The target is an archaeal thioredoxin-like fold domain-containing protein.

Target sequence: MKIEVFHSDPPCKKCQKSSEIAKKVAEEFEDITVEDFGPNDGRFDELGIMMTPTTVIEEQILKQGGVPREEEVRKAIQKFKGD

Starting nanobody, numbered sequentially along the chain: EVQLQASGGGLVQPGGSLRLSCAASGIIASSVDMSWYRQAPGKQREVVATIFVLGSKFYQDSVEGRFTISRDMAKNTVYLQMNSLKPEDTAVYFCNALLNRGGILTYWGQGTQVTVSS

In silico complex, binder last:
């Protein structure tokens, strides 16, 4: 399961916080990867990402233009795991 | 065929409220990202609010706290509740459905005029 965090270049404070939250919550589960992307990585265009920070799980927008809450990340992981 | 029917615009005084509706057919509105855009005369079309498949919401800074996007799954309809309206909110409002991220398969409804007169 992949979580992707899209950040500005350089990463803004909210971008850094979004990455921290995603990684922290991902540690509560097995087989979760968290990757960070800047605007020049091409992945923005592949997913149509237009704002930072944006958090994506399994190619679905979890949160755009803000920092997700830990509970939002946890619930999304549980939904895709079928819990 | 996908169709989006936007309605609910009108003339309102500053501080007033309107609720826009976007009735969808040919898709399930809760299965795609749904957005409201607006375009004022002489300006580019801009995103106002989005409701994502996973349930989170995005708002443009200028409307956050005043506008609320929601959906009614039974009616297959997305709403934009607009409170504390300002003259700057005057625009044609459009709803949009994004069916394919990355591949950019998108559908637009007809616009509905919102006019806030001081």
């Amino acid at each position: 399961m992949k979580i992707e965090v899209f950040h500005s270049d350089p990463p803004c404070k909210k971008c850094q916080k979004s990455s921290e939250i995603a990684k922290k919550v991902a540690e509560e589960f097995e087989d979760i990867t968290v990757e960070d992307f800047g605007p020049n990585d091409g992945r923005f265009d592949e997913l149509g990402i237009m704002m930072t920070p944006t958090t994506v799980i399994e190619e679905q927008i979890l949160k755009q233009g803000g920092v997700p809450r830990e509970e939002e990340v946890r619930k999304a992981i549980q939904k895709f795991k079928g819990d | 065929e996908v169709q989006l029917q936007a309605s609910g615009g009108g003339l309102v005084q500053p501080g007033g409220s309107l609720r826009l509706s976007c009735a969808a057919s040919g898709i399930i509105a809760s299965s795609v990202d749904m957005s409201w855009y607006r375009q004022a005369p002489g300006k580019q079309r801009e995103v106002v609010a989005t409701i994502f498949v996973l349930g989170s919401k995005f708002y443009q800074d200028s409307v956050e706290g005043r506008f609320t996007i929601s959906r009614d799954m039974a009616k297959n309809t997305v709403y934009l509740q607009m409170n504390s309206l300002k003259p700057e909110d005057t625009a044609v409002y459009f709803c949009n459905a994004l069916l394919n991220r990355g591949g950019i398969l998108t559908y637009w409804g007809q616009g509905t005029q919102v006019t806030v007169s001081s």

All structures and outcomes here reflect a computational model's view of the interface, and none is a laboratory measurement.

The first mutant combines D33V in CDR1 with K57D in CDR2 and ranks lower than the starting design, which remains the baseline. Originally, binder D33 only grazes target I61, and binder K57 is similarly peripheral to target K63. The mutant cannot be placed reliably, so its contacts are unknown. An aspartate near a target lysine might seem attractive, but the pair brings no benefit, and the effects of the two mutations cannot be separated.

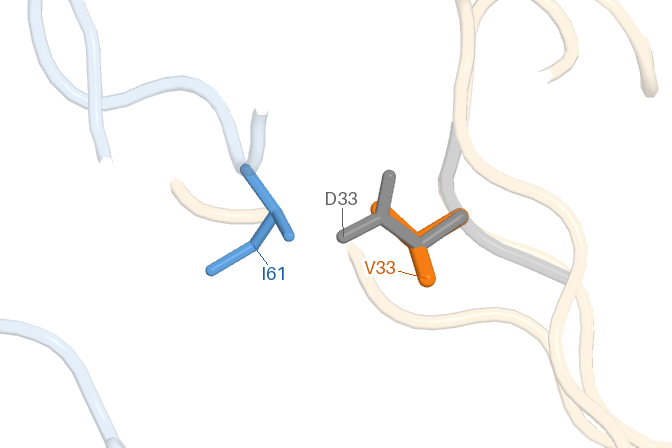
D33V is overlaid on the baseline pose near target I61, with the old side chain in gray, the new one in orange and the target residue in blue. Only one of the repeated predictions is pictured each time, with dashes for its possible hydrogen bonds; some don't hold up in repeat predictions, and the text doesn't count them.

S56V, in CDR2, is predicted to weaken binding. The serine forms a hydrogen bond to the backbone of L62, in a target strand, whereas the mutant has no dependable binding geometry. Valine lacks a hydroxyl and adds a branched nonpolar group, so it probably leaves that backbone site without a polar partner.

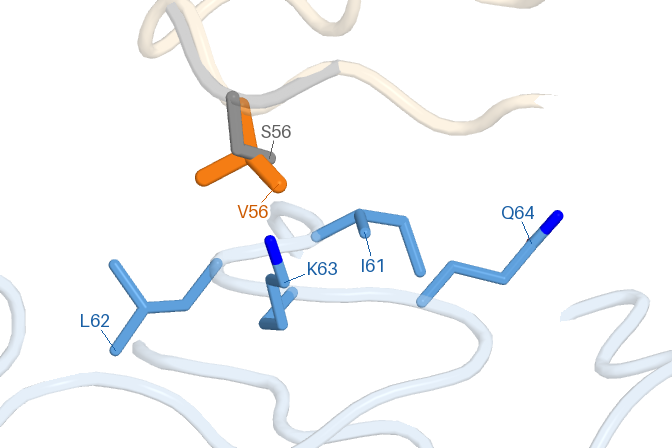
S56V is superimposed on the baseline pose beside target I61, L62, K63 and Q64.

With F52L and F58Q together in CDR2, predicted binding is weaker. In the baseline, binder F52 rests against target I61 and Q64, and binder F58 lies against target M51. The mutant's placement is uncertain. Replacing both rings with a smaller aliphatic group and a polar amide plausibly removes useful nonpolar surface, although either mutation could account for the loss.

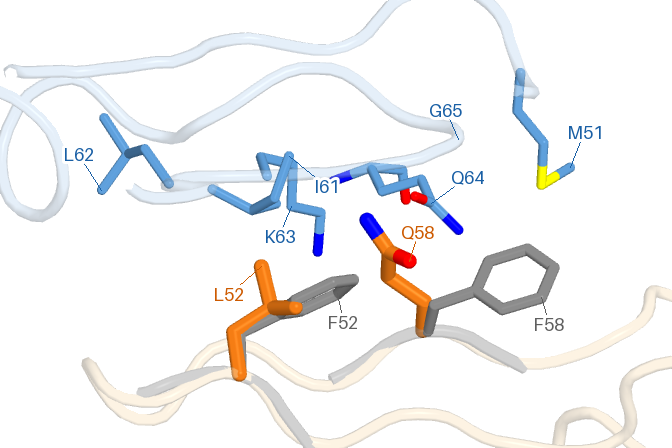
F52L and F58Q are overlaid on the baseline pose, with target residues including M51, I61 and Q64.

The mutant carrying A29V in CDR1 and N100R in CDR3 ranks far higher and becomes the baseline. Binder position 29 has no persistent target contact before or after. N100 also has none, but R100 hydrogen-bonds to the backbone of target L47 and lies against target L47 and I61. Binder I104 additionally gains contact with target L47 and G48. Arginine's long chain can cover nonpolar residues while its tip donates a hydrogen bond, which makes N100R the likelier source of the gain, though no mutant isolates it.

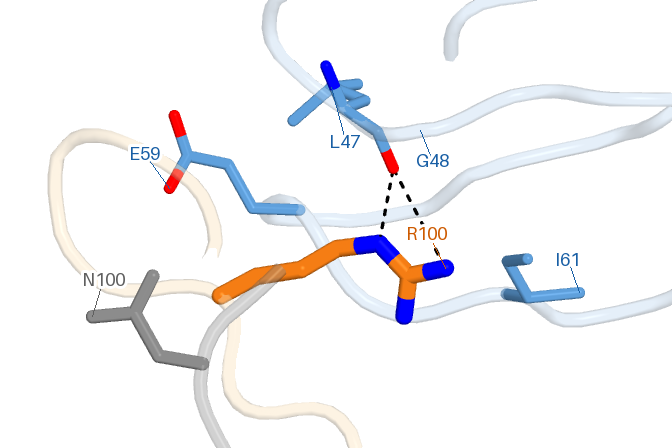
N100R is shown with target L47, G48, E59 and I61.

F58V is predicted to bind more weakly than this new baseline. The phenylalanine's contact with target M51 disappears, and the valine only brushes target Q64. Binder G102 gains a backbone hydrogen bond to target E59, but this apparently does not compensate for a side chain too short to reach the methionine.

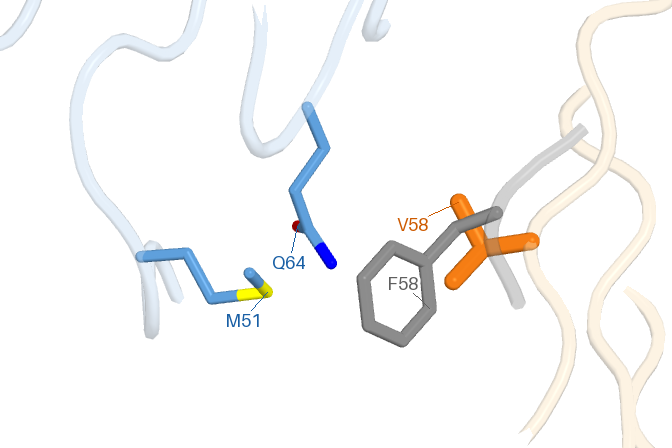
F58V is shown beside target M51 and Q64.

L54G, in CDR2, is predicted to destabilize the complex severely. Binder L54 sits among target Q60 and L62, from a strand, and K79 and F80, from a helix. With glycine, no reliable arrangement of the complex emerges. Removing the side chain probably empties this largely nonpolar site and may also make the loop more flexible.

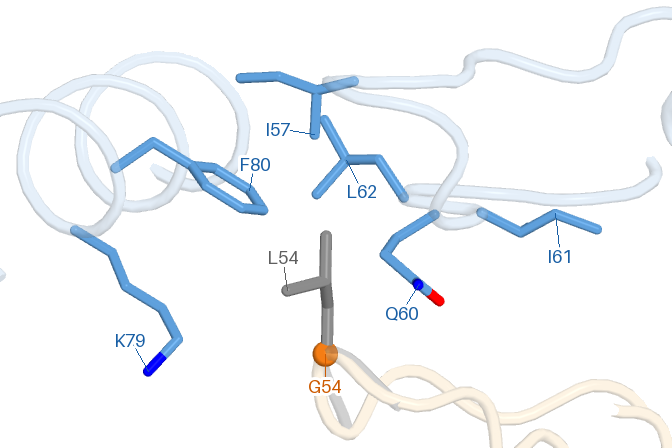
L54G is superimposed on the baseline pose among target residues including Q60, L62, K79 and F80.

The CDR3 mutant I104H ranks lower. In the baseline, the isoleucine contacts target E46, L47 and G48. Histidine keeps the G48 contact and adds a hydrogen bond to the E46 backbone, but neither it nor binder R100 now rests against target L47. The result suggests that nonpolar coverage of L47 is worth more here than the added polar interaction.

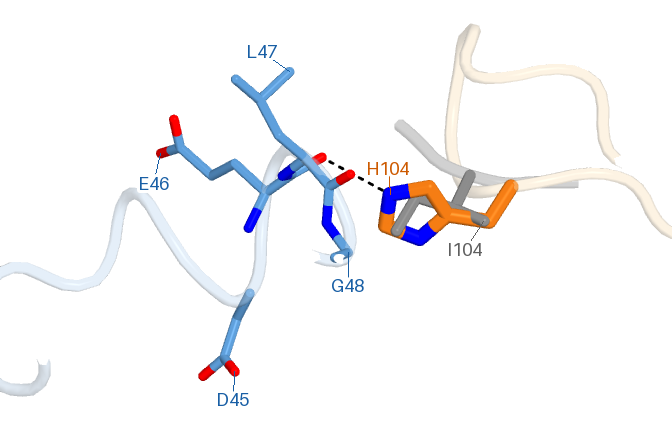
I104H is shown with target D45, E46, L47 and G48.

For L54F, predicted binding is much weaker. Phenylalanine retains the leucine's contacts with target Q60, L62 and F80, loses K79, and reaches I61 and A76. The contacts alone do not explain so large a drop. One possibility is that the bulky, flat ring fits poorly in a space suited to a branched leucine. Taken with L54G, this points to a site that is selective for size and shape.

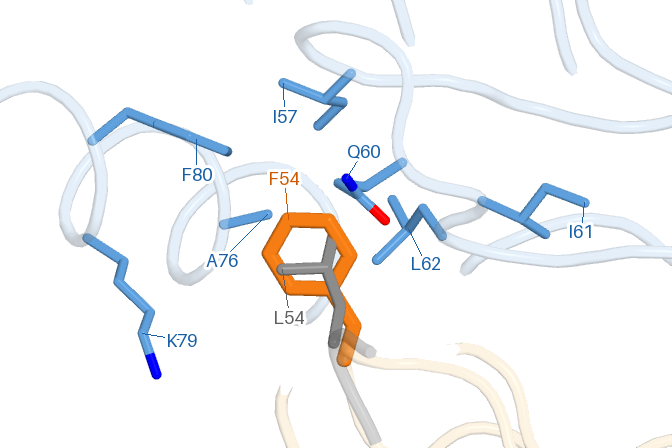
L54F is shown among target residues including Q60, L62, A76, K79 and F80.

F58W is predicted to strengthen binding and is carried forward. Tryptophan preserves the contact with target M51 and extends it to target Q64. The larger ring system appears to span an area that phenylalanine covers only in part. This reading agrees with the lower rank of valine here and is compatible with that of the double mutant containing glutamine.

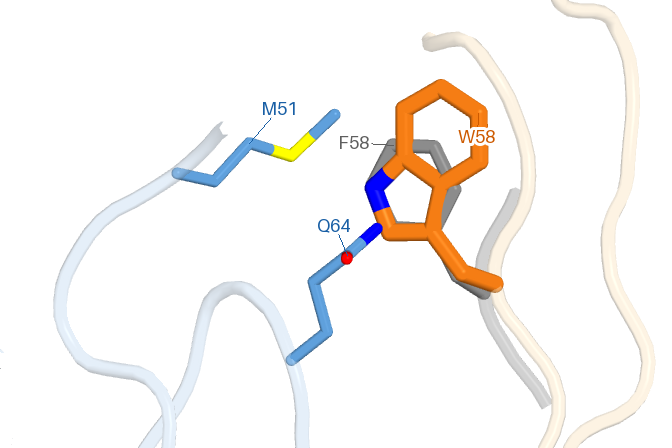
F58W is shown beside target M51 and Q64.

Combining L54S with S56W gives a mutant that ranks far lower than the updated baseline. The mutations remove both the leucine seated against target Q60, L62, K79 and F80 and the hydroxyl bonded to the L62 backbone. No trustworthy placement is obtained. A small polar residue at the nonpolar site and a bulky ring near the target backbone could each be harmful, and their shares are unresolved.

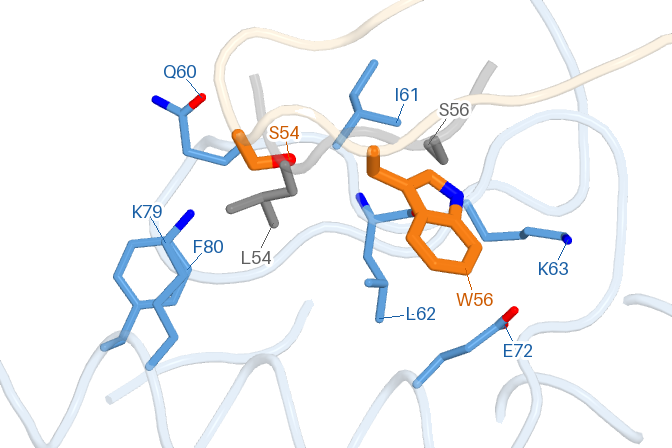
L54S and S56W are shown with target residues including Q60, L62, K63, K79 and F80.

S56I, paired with G103N in CDR3, is predicted to weaken binding. Isoleucine loses the serine's hydrogen bond and only skims target L62, while binder L54 also loses its contact with that residue. Binder position 103 remains at the fringe of target E46 as either glycine or asparagine. The contact changes therefore implicate S56I, in line with S56V, although a contribution from G103N cannot be excluded.

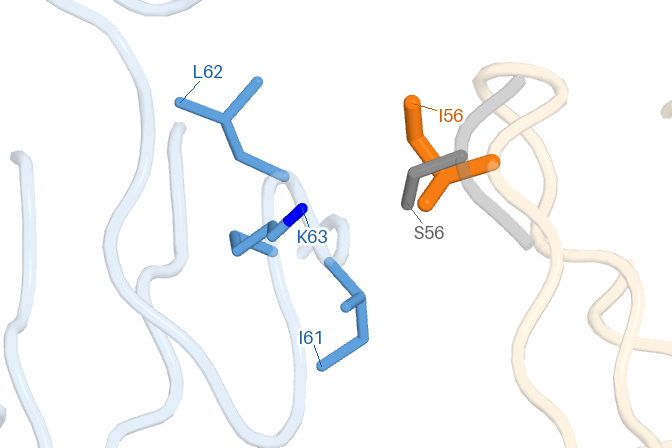
S56I is shown next to target I61, L62 and K63.

I104L leaves predicted binding essentially unchanged and is not adopted. In this comparison, isoleucine contacts target L47 and G48, whereas leucine contacts target E46 and L47. Both isomers keep a nonpolar group against L47, which may explain why leucine is tolerated where histidine is not.

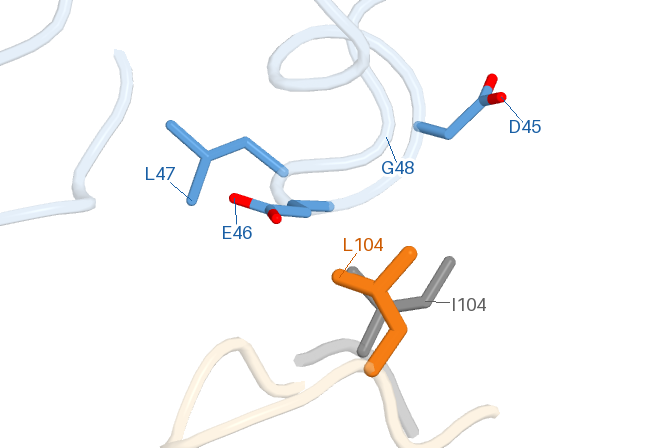
I104L is shown with target D45, E46, L47 and G48.

The CDR1 mutant I28P is predicted to bind more tightly and becomes the baseline. Neither isoleucine nor proline makes a sustained contact with the target, so the contacts do not explain the gain. Proline restricts the backbone and might favor a useful loop conformation, but this remains conjecture.

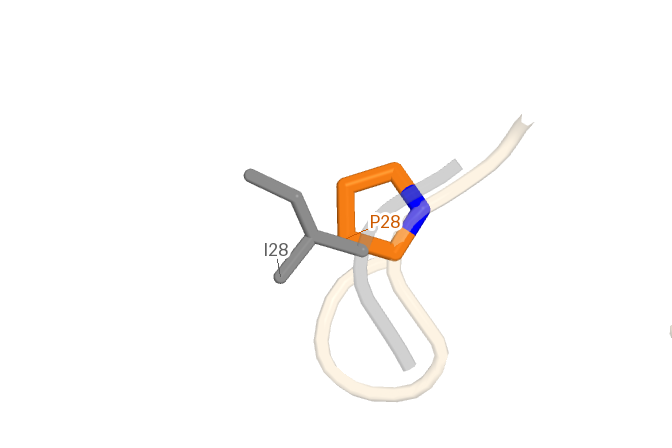
I28P is shown with no target residue near enough to be drawn.

When I104L is tested in the P28 background, it again ranks about level with the baseline. Both side chains lie against target L47, although binder R100 no longer does so in the mutant. That loss has no evident cost, perhaps because the leucine still covers L47. Isoleucine is retained.

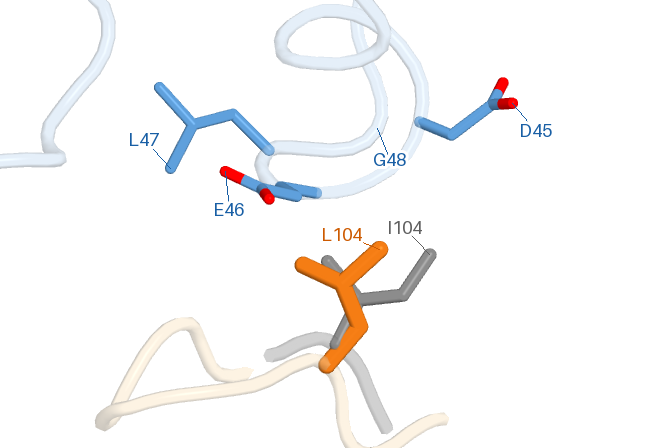
I104L is shown alongside target D45, E46, L47 and G48.

F52Y, in CDR2, is predicted to destabilize the complex markedly. Tyrosine keeps the phenylalanine's contacts with target I61 and Q64 and adds a hydrogen bond to Q64, so the contacts offer no direct explanation. The hydroxyl may be costly to remove from water, or it may shift the ring from its preferred position. An additional modelled hydrogen bond does not by itself imply a better interface.

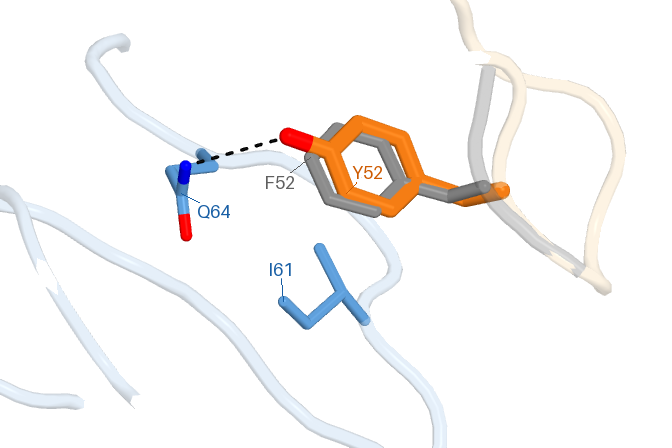
F52Y is shown beside target I61 and Q64.

With V32A in CDR1, predicted binding is about the same, and the baseline is kept. Neither residue engages the target consistently, and the smaller side chain appears to be tolerated without offering an advantage.

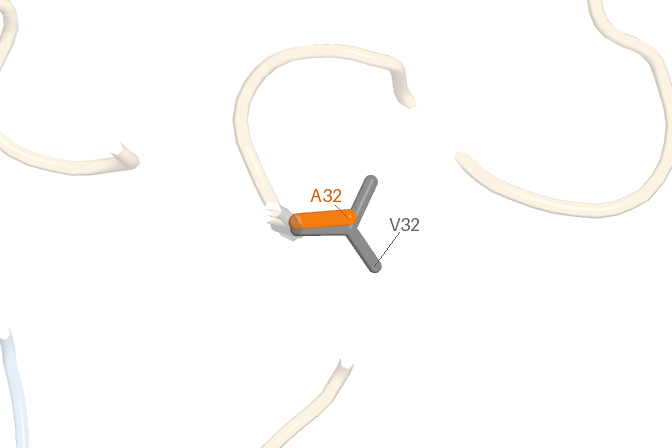
V32A is shown with no target residue within drawing distance.

The CDR3 double mutant with I104L and T106S ranks on a par with the baseline and is not carried forward. Leucine maintains the isoleucine's contact with target L47, while binder R100 again ceases to rest against that residue. Binder position 106 has no lasting target contact as threonine or serine. Because I104L alone behaves the same way, T106S seems to have little effect.

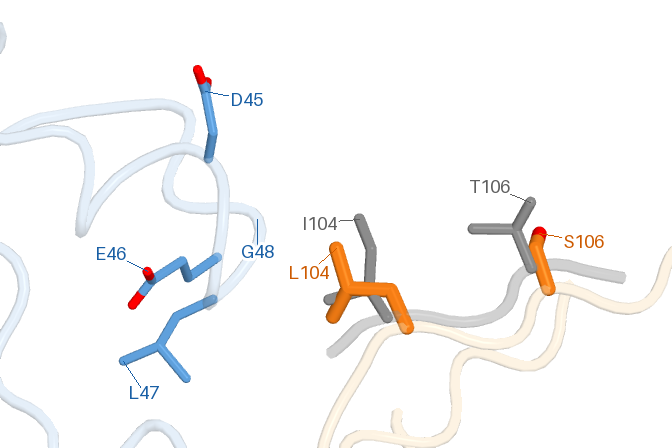
I104L and T106S are shown with target D45, E46, L47 and G48.

S31T, in CDR1, makes no appreciable difference to predicted binding, and serine is retained. The mutation adds a methyl group at a position that has no regular contact with the target in either form, which is consistent with the neutral result.

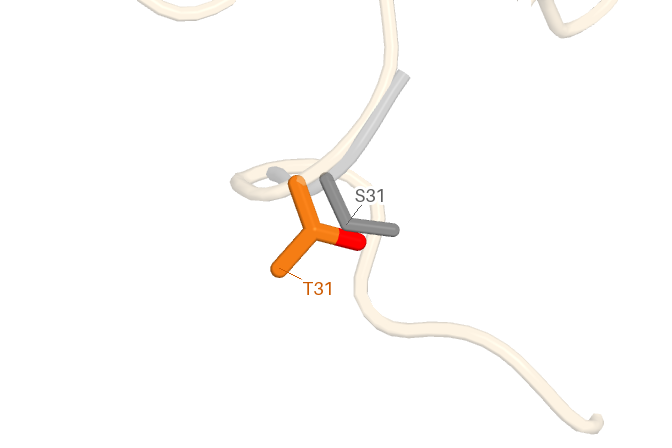
S31T is shown with no target residue close enough to include.

The best design overall carries I28P, A29V, F58W and N100R. It ranks far higher than the starting nanobody, and its interface is predicted with confidence.

Final sequence: EVQLQASGGGLVQPGGSLRLSCAASGIPVSSVDMSWYRQAPGKQREVVATIFVLGSKWYQDSVEGRFTISRDMAKNTVYLQMNSLKPEDTAVYFCNALLRRGGILTYWGQGTQVTVSS

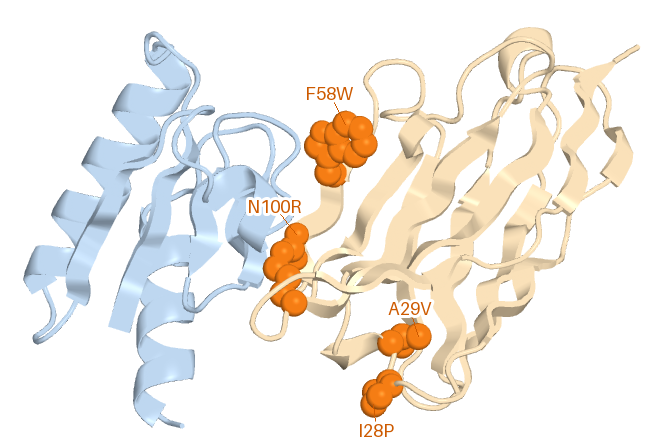
The final complex is shown with the target in pale blue, the binder in pale orange and the side chains that differ from the start as orange spheres.

The predictions favor a binder whose CDR2 fits closely along the target strand from Q60 to Q64. Binder position 52 favors phenylalanine against target I61 and Q64, and position 54 favors leucine between that strand and target K79 and F80. Binder V53 contacts target Q60, although no alternative is tested. Binder position 56 is best served by a small serine that can hydrogen-bond to the target L62 backbone, and position 58 by a large aromatic, preferably tryptophan, across target M51 and Q64.

In CDR3, the favored arrangement centers on target L47. Binder R100 bonds to its backbone and lies across it and target I61, while an aliphatic residue at binder position 104, either isoleucine or leucine, also rests against L47. Proline at binder position 28 is favored without a steady target contact, and the separate value of binder V29 is unknown. The predictions argue against glycine or phenylalanine at binder position 54, branched nonpolar residues at 56, a short side chain at 58, and tyrosine at 52 or histidine at 104, even though each of those last two adds a hydrogen bond.